The binder, a nanobody, covers a patch of helices and adjoining loops on a glycosyltransferase family A protein from Clostridium. On this surface, an aromatic ring and small nonpolar side chains lie among charged and polar ones. All structures and binding outcomes described here are computed predictions, not measurements.

Target sequence: MNYIEKALVSFICWNRAGLNARNLNALLKSTDDFELYIIDSNSSDDTWEFIKTLNDKRIKEIKKFDLNRGCAYAINYIMSKRKSNFFSFR

Starting binder: EVQLVESGGGLVQAGGSLRLSCAASGSSFEDNLLRWYRQAPGKQRELVASILNERTINYVDSVKGRFTISRDNAENTLYLQMNSLKPEDTAVYYCWDFDPDNGGKSYWGQGTQVTVSS

The predicted pose of the binder on its target:
């Protein structure tokens, strides 16, 4: 069986909705195949409103935390959902 | 500043069609996530459709197959083609534009009334 590991992309957000939107729009316009997890670490700007209804087959989860617990917590959350290698964006 | 102006609403009989337009000014528009929302009397505003590009389009289940969202980047205009209209589609329809280059925030239009008579 030919098995090609997909890149794991972790997109972890806290505020800066404009930057988040620009980066996510560019990522989602790509034709690359990847698995994408999007975590909002309790943004207070329009970040959540932008990400909550994104629709792409490569998105595996969109999650908003009830507190900003930092990047390491968000990565550990994603790791608990999977046991494969991953990449993180911020 | 980004301004959104909806038009094309009106009164139509059930089974009929309407095409809503949203003209955007001051918006970067071309790469923005765009949405239509609606709000019926006494109800919360709800998502109807969203578009990032022609491959990234989402609809609420109640309008799938009847409504089509589209955009014209040359005219900075978002559209909603509404076919097979039902009385339950009666609502004020709102345009929404998230502009990362203008404050990194969402912008709302003032709304256009759509009324579907039985």
């Amino acid at each position: 069986m030919n098995y090609i590991e997909k890149a794991l992309v972790s997109f972890i957000c806290w505020n800066r909705a404009g930057l988040n939107a620009r980066n996510l729009n560019a990522l989602l316009k790509s034709t690359d195949d990847f698995e994408l997890y999007i975590i909002d670490s309790n943004s207070s700007d329009d970040t959540w409103e932008f990400i909550k209804t994104l629709n792409d087959k490569r998105i595996k989860e969109i999650k908003k935390f009830d507190l900003n617990r930092g990047c390491a917590y968000a990565i550990n959350y994603i790791m608990s959902k999977r046991k494969s290698n991953f990449f993180s964006f911020r | 500043e980004v301004q959104l102006v909806e038009s094309g609403g009106g009164l139509v009989q059930a089974g009929g069609s309407l095409r809503l337009s949203c003209a955007a000014s001051g918006s970067s528009f071309e790469d923005n996530l765009l949405r239509w929302y609606r709000q019926a009397p006494g109800k919360q505003r709800e998502l109807v459709a969203s578009i990032l590009n022609e491959r990234t389009i989402n609809y609420v289940d109640s309008v799938k197959g009847r409504f089509t969202i589209s955009r014209d980047n040359a005219e900075n205009t978002l559209y909603l083609q509404m076919n097979s209209l039902k009385p339950e589609d009666t609502a004020v329809y709102y345009c929404w534009d998230f502009d990362p280059d203008n404050g990194g925030k969402s912008y709302w239009g003032q709304g256009t009334q759509v009324t579907v008579s039985s």

Numbering is sequential along each chain and follows no antibody scheme. At the start, binder Leu33 and Phe98 rest against target Phe50, while binder Arg35 and Leu47 meet target Thr53. Salt bridges join binder Asp31 to target Lys29 and binder Asp101 to target Arg22. Each trial is built on and compared with the best design so far, called the reference.

## Trial 1: F98W

It would seem that F98W leaves predicted affinity far lower. Binder Phe98, in CDR3, lies against target Ala17, Ala21, Asp46 and Phe50. Tryptophan may be too large for that space, though the variant has no reliable bound structure to confirm this.

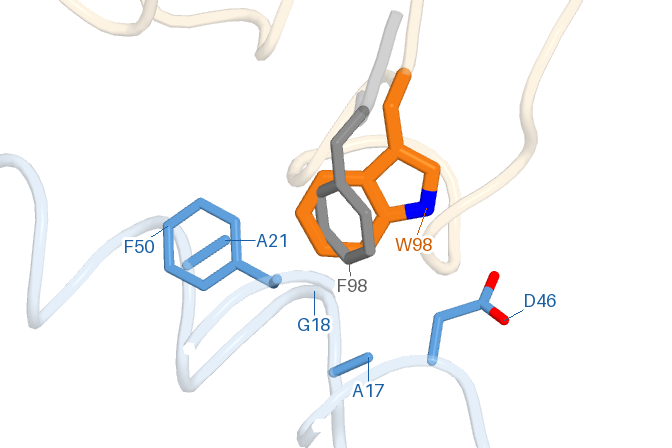
F98W beside target Ala21, Asp46 and Phe50, with the old side chain gray, the new one orange and target residues blue. The close-ups each come from a single predicted structure, whose polar contacts are dashed; the text follows the consensus of the predictions, so the two can differ.

## Trial 2: D31K+L33F+L52Y

The prediction for D31K+L33F+L52Y is unfavorable. In CDR1, lysine replaces the acid that pairs with target Lys29, which probably turns attraction into repulsion. Larger rings also replace the binder leucines touching target Phe50 and Asn25. The variant cannot be placed with confidence, and no single change can be blamed.

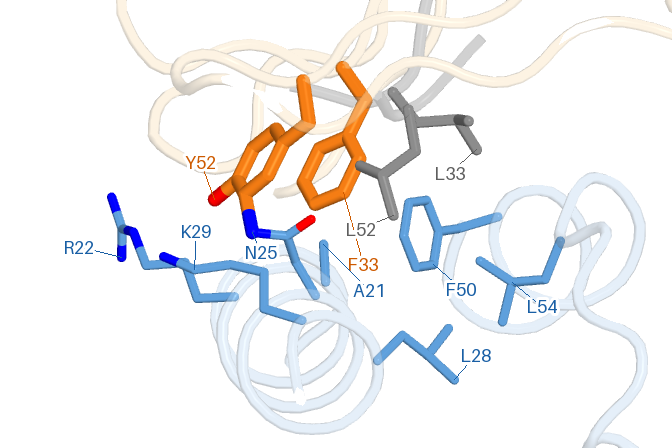
L33F and L52Y near target Asn25, Leu28, Phe50 and Leu54.

## Trial 3: F98I

In this model, F98I appears to leave the binder worse at binding the target. Isoleucine is hydrophobic, but its branched chain presumably covers target Ala21 and Phe50 less well than a flat ring. Its actual contacts are uncertain.

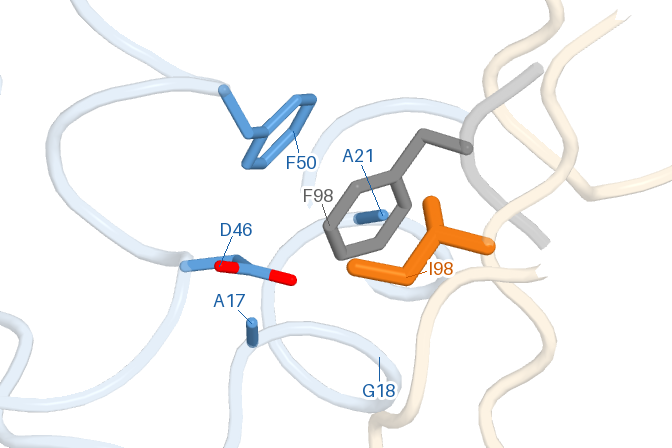
F98I among target Ala17, Ala21, Asp46 and Phe50.

## Trial 4: G104K

Predicted binding after G104K is far worse than that of the reference. Binder Gly104, in CDR3, only grazes target Ala17, Gly18 and Asp46. No dependable complex emerges with lysine, which may lack room or disturb a loop shape that needs glycine.

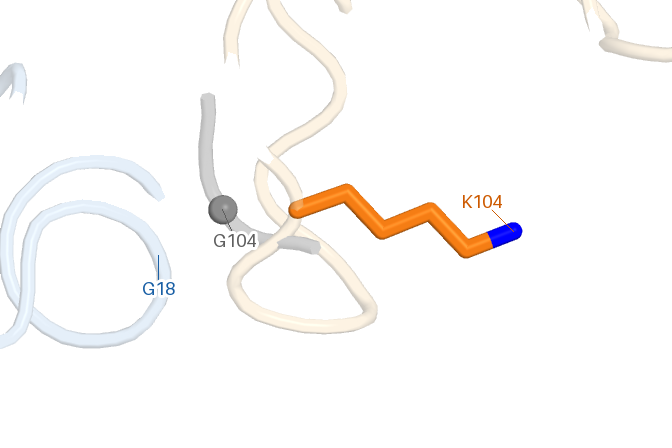
G104K beside target Gly18.

## Trial 5: D101N

D101N brings a decline in computed affinity from the reference. Binder Asp101, in CDR3, forms a salt bridge with target Arg22. Asparagine has a similar size but no charge, so the loss may be electrostatic in this version of the loop. The variant's placement is unresolved, and the starting design remains the reference.

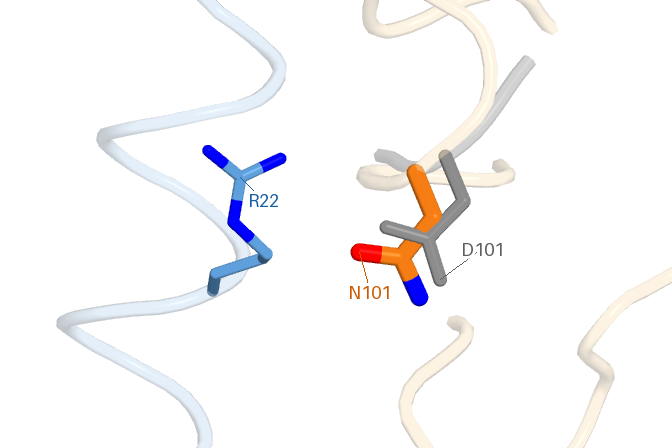
D101N beside target Arg22.

## Trial 6: R55H+S106K

It would seem that R55H+S106K leaves predicted affinity higher. In CDR3, binder Ser106 hydrogen bonds to target Asp46, whereas lysine lies against that acid and forms a salt bridge. In CDR2, binder Arg55 brushes target Lys29 and Thr31. Histidine also makes only light contact, but being mostly neutral it may better suit an edge bearing target Lys29 and Arg58.

Elsewhere, target Glu49 gains a salt bridge with binder Arg35 and a hydrogen bond with binder Tyr37, and binder Thr56 bonds to target Asp56. This trial does not separate the changes, and both enter the reference.

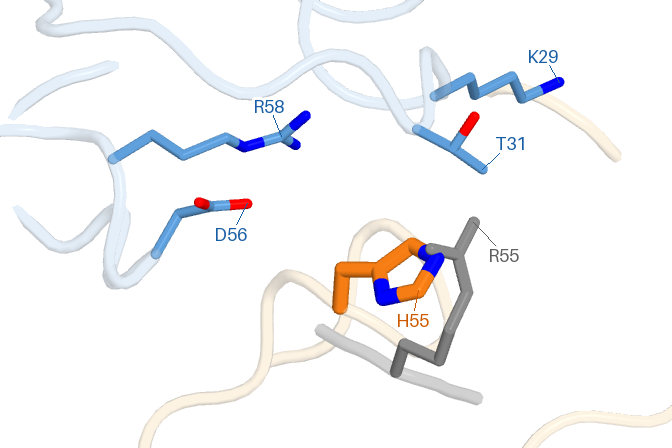
R55H near target Lys29, Thr31, Asp56 and Arg58.

## Trial 7: P100F

The prediction for P100F is strongly unfavorable. Binder Pro100, in CDR3, sits against target Gly18 and Arg22, and its backbone hydrogen bonds to that arginine. The loop as it stands may not accommodate a bulky ring in place of rigid proline, but there is no trustworthy complex to inspect.

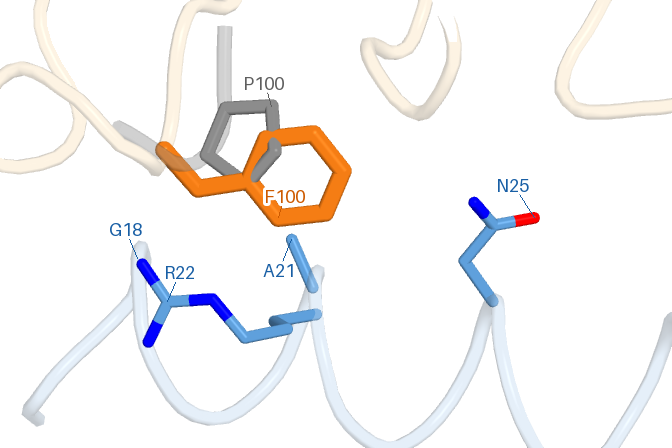
P100F near target Gly18, Ala21, Arg22 and Asn25.

## Trial 8: N32T+P100D

In this model, N32T+P100D appears to weaken binding. Binder Asn32, in CDR1, has no steady contact, and threonine only skims target Asn25. Binder Asp100 touches target Ala21 and Arg22 but bonds to the arginine's backbone without forming a salt bridge. Hydrogen bonds from binder Asn58 to target Thr53 and binder Gly103 to target Gly18 disappear. Placing opposite charges close together does not ensure that they pair.

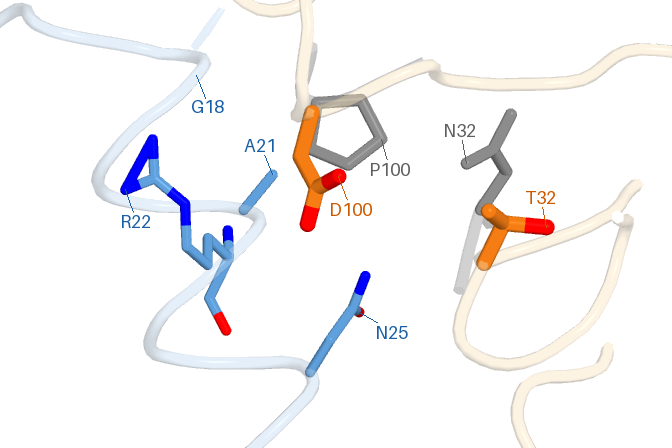
P100D and N32T near target Ala21, Arg22 and Asn25.

## Trial 9: F98G

Predicted binding after F98G is far worse than that of the reference. Glycine removes the ring that covers target Ala21, Asp46 and Phe50, and no reliable bound arrangement is found. With larger, branched and absent side chains all faring worse, this site seems to fit phenylalanine closely.

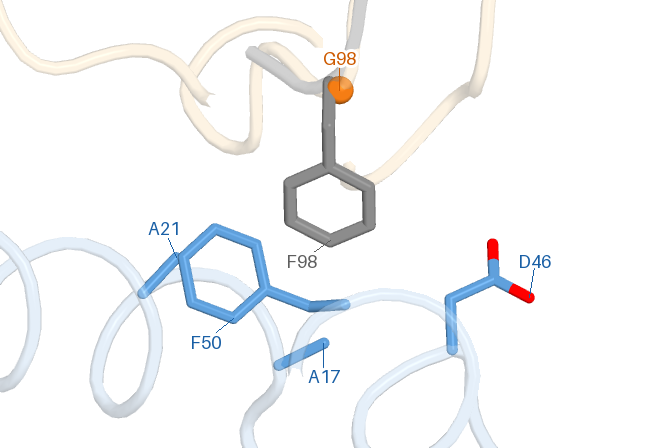
F98G, laid onto the earlier design's pose, with target Ala17, Ala21, Asp46 and Phe50.

## Trial 10: L52M+N58Y+G103L

L52M+N58Y+G103L brings a steep decline in computed affinity. In CDR2, binder Met52 keeps leucine's contact with target Asn25 and trades target Leu28 for Phe50 and Leu54. Binder Tyr58 leans on target Thr53 but loses asparagine's hydrogen bond to its backbone. In CDR3, binder Leu103 gives up glycine's backbone bond with target Gly18, and the links gained earlier at target Glu49 also go. The new packing apparently fails to repay the lost polar contacts.

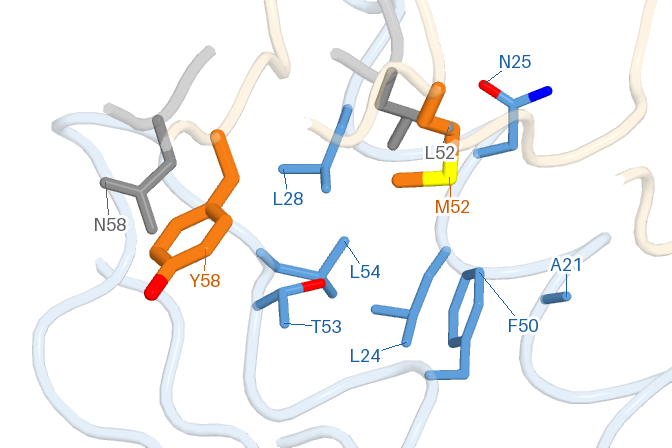
L52M and N58Y near target Asn25, Phe50, Thr53 and Leu54.

## Trial 11: N32F+N58T+F98W

It would seem that N32F+N58T+F98W leaves predicted affinity far lower. Binder Asn32 has no steady contact to lose, while threonine at 58 may not reach the backbone of target Thr53. F98W is a plausible cause given trial 1, but the new contacts are unknown and the other changes may contribute.

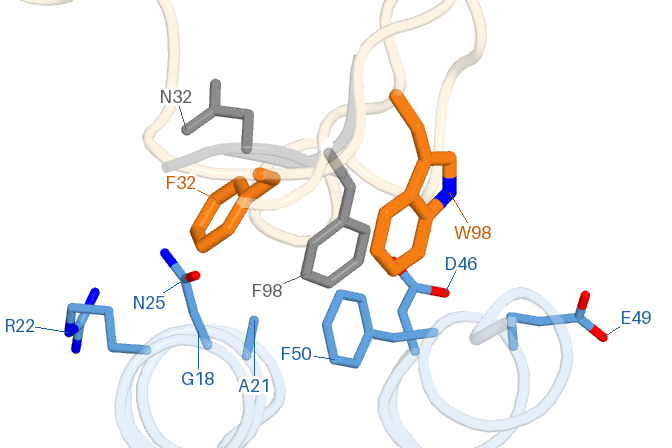
F98W and N32F near target Ala21, Asn25, Asp46 and Phe50.

## Trial 12: N32S+H55R+T56V

The prediction for N32S+H55R+T56V is essentially no effect. Binder position 32 still makes no steady contact. Binder Arg55 hydrogen bonds to the backbone of target Lys29 but approaches the like charge of target Arg58. Binder Val56 loses threonine's hydrogen bond to target Asp56 and adds packing against target Leu28. Gains and losses may cancel, and the reference stays as it is.

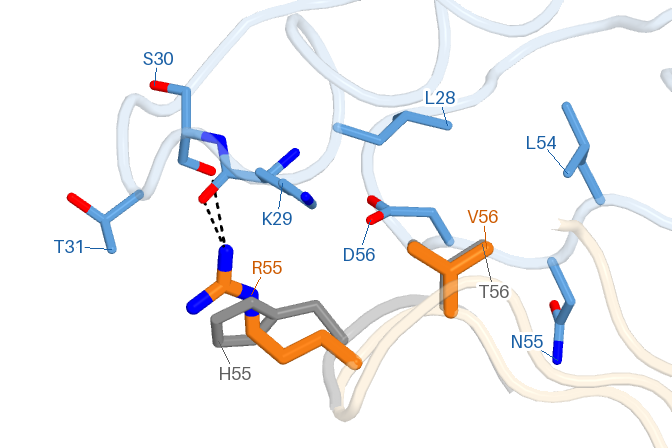
T56V and H55R near target Leu28, Lys29 and Asp56.

## Trial 13: L33Y+T56N

In this model, L33Y+T56N appears to leave the binder far worse at binding. Tyrosine may crowd the space where binder Leu33 meets target Phe50 and Leu54. Asparagine may not reproduce the hydrogen bond from binder Thr56 to target Asp56. Without a credible bound structure, both ideas remain conjecture.

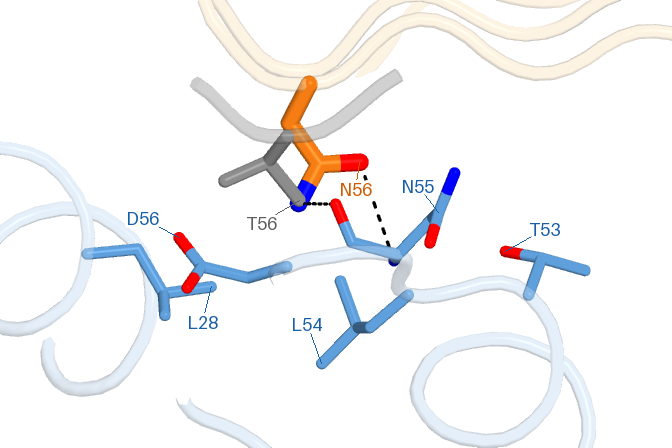
T56N near target Leu28, Leu54, Asn55 and Asp56.

## Trial 14: L33V+N58L+K106H

Predicted binding after L33V+N58L+K106H is far worse than that of the reference. Valine has less reach toward target Phe50, a leucine side chain cannot hydrogen bond to target Thr53, and histidine is a poor salt-bridge partner for target Asp46. Any of these could matter, as the variant's position on the target is unclear.

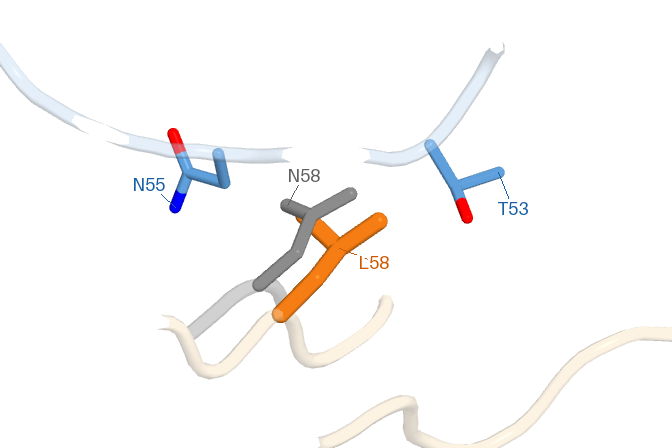
N58L beside target Thr53 and Asn55.

## Trial 15: L33Q

L33Q brings an improvement in computed affinity over the reference. Binder Leu33 offers only nonpolar contact with target Phe50 and Leu54. Glutamine still lies against target Phe50 and adds hydrogen bonds to its backbone and to target Thr53. The gain probably comes from satisfying polar groups beside the ring, so a site that looks hydrophobic can still suit an amide. L33Q is carried forward.

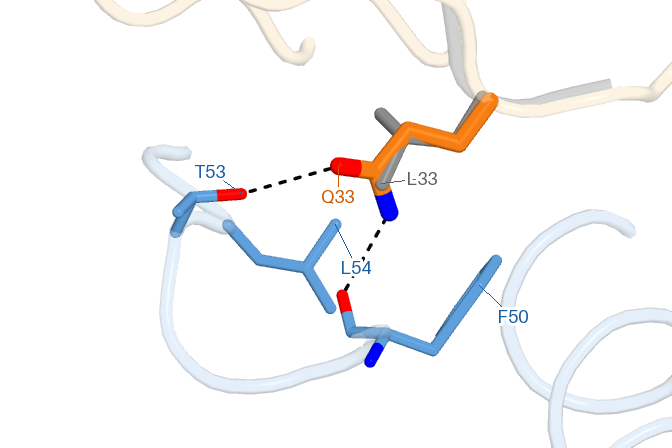
L33Q beside target Phe50, Thr53 and Leu54.

## Trial 16: D31Y+T56H

It would seem that D31Y+T56H leaves predicted affinity far lower. Binder Asp31 hydrogen bonds to target Asn25 and pairs with target Lys29 through a charge that tyrosine lacks. Histidine at 56 may fit less well than threonine against target Asp56. The resulting complex is too uncertain to distinguish these effects.

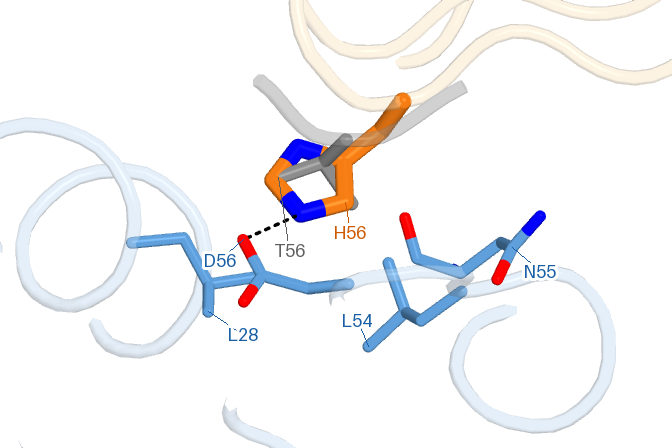
T56H near target Leu28, Leu54, Asn55 and Asp56.

## Trial 17: P100F+D101N+G103T

The prediction for P100F+D101N+G103T is favorable. Binder Phe100 keeps proline's contacts with target Ala21 and Arg22, leaves target Gly18, and reaches target Asn25 and Phe50. Binder Asn101 rests on target Arg22 without a salt bridge, and binder Thr103 loses glycine's faint contacts. Elsewhere, binder Ser50 gains a hydrogen bond to target Thr53, while binder Phe98 parts from target Ala21.

P100F and D101N each lower predicted affinity when made alone. Together with G103T, and with binder Gln33 now present, they may let CDR3 settle in a way that admits the ring. All three enter the reference, with no credit assignable to any one.

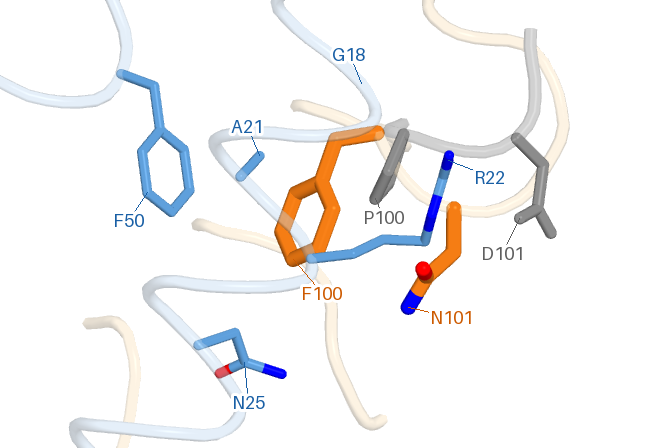
P100F and D101N near target Ala21, Arg22, Asn25 and Phe50.

## Trial 18: H55R

In this model, H55R appears to weaken binding. Binder His55 lightly touches target Asn55, Asp56 and Arg58, whereas arginine puts a positive charge near target Arg58. Binder Thr56 loses its hold on target Asp56, and the backbone-to-backbone bond between binder Ile57 and target Asn55 breaks. Repulsion probably loosens this stretch of CDR2, a cost that the accompanying changes may offset in trial 12. Histidine stays.

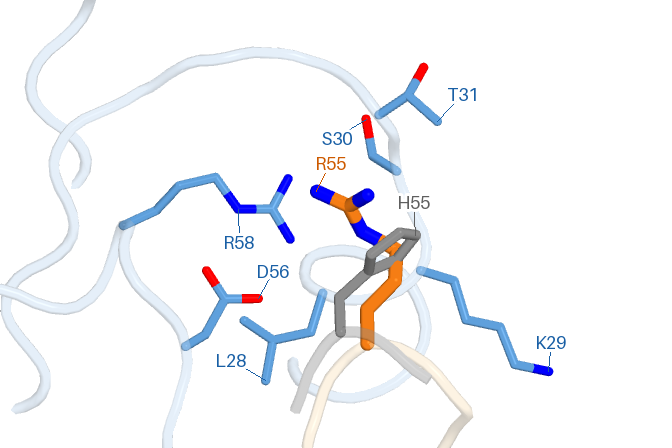
H55R near target Lys29, Thr31, Asp56 and Arg58.

## What the target wants from a binder

The best design is that of trial 17, carrying L33Q+R55H+P100F+D101N+G103T+S106K. It is predicted to bind far better than the start, with moderate confidence in the modelled interface.

Final binder: EVQLVESGGGLVQAGGSLRLSCAASGSSFEDNQLRWYRQAPGKQRELVASILNEHTINYVDSVKGRFTISRDNAENTLYLQMNSLKPEDTAVYYCWDFDFNNTGKKYWGQGTQVTVSS

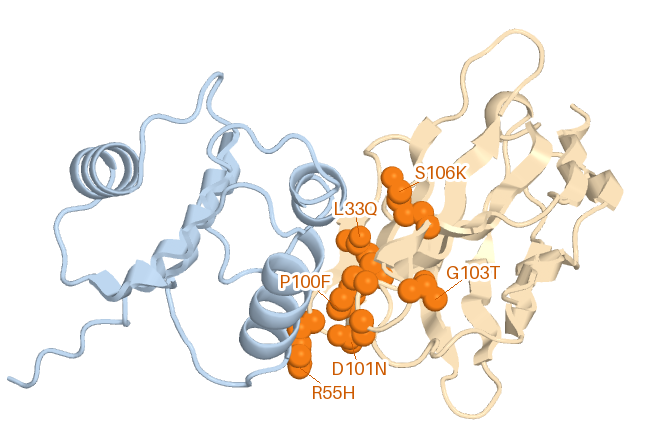
The final complex, with the target pale blue, the binder pale orange and side chains that differ from the start as orange spheres.

The predictions favor close packing around target Phe50. On the binder, this means phenylalanine at 98 and glutamine at 33, which both packs and hydrogen bonds. Phenylalanine at 100 is favored only in the design that also has Gln33, Asn101 and Thr103.

Around this center they favor complementary charges: binder Asp31 with target Lys29, binder Arg35 with target Glu49, and binder Lys106 with target Asp46. In CDR2, binder Leu52 supplies nonpolar contact, while the compact polar side chains of binder Ser50, Thr56 and Asn58 hydrogen bond along the target loop from Thr53 to Asp56.

They argue against replacing binder Phe98, putting lysine in place of binder Gly104, or setting arginine at binder position 55 near target Arg58. Aromatic rings at binder positions 31, 33, 56 and 58 also look unpromising, although that evidence comes only from combined changes.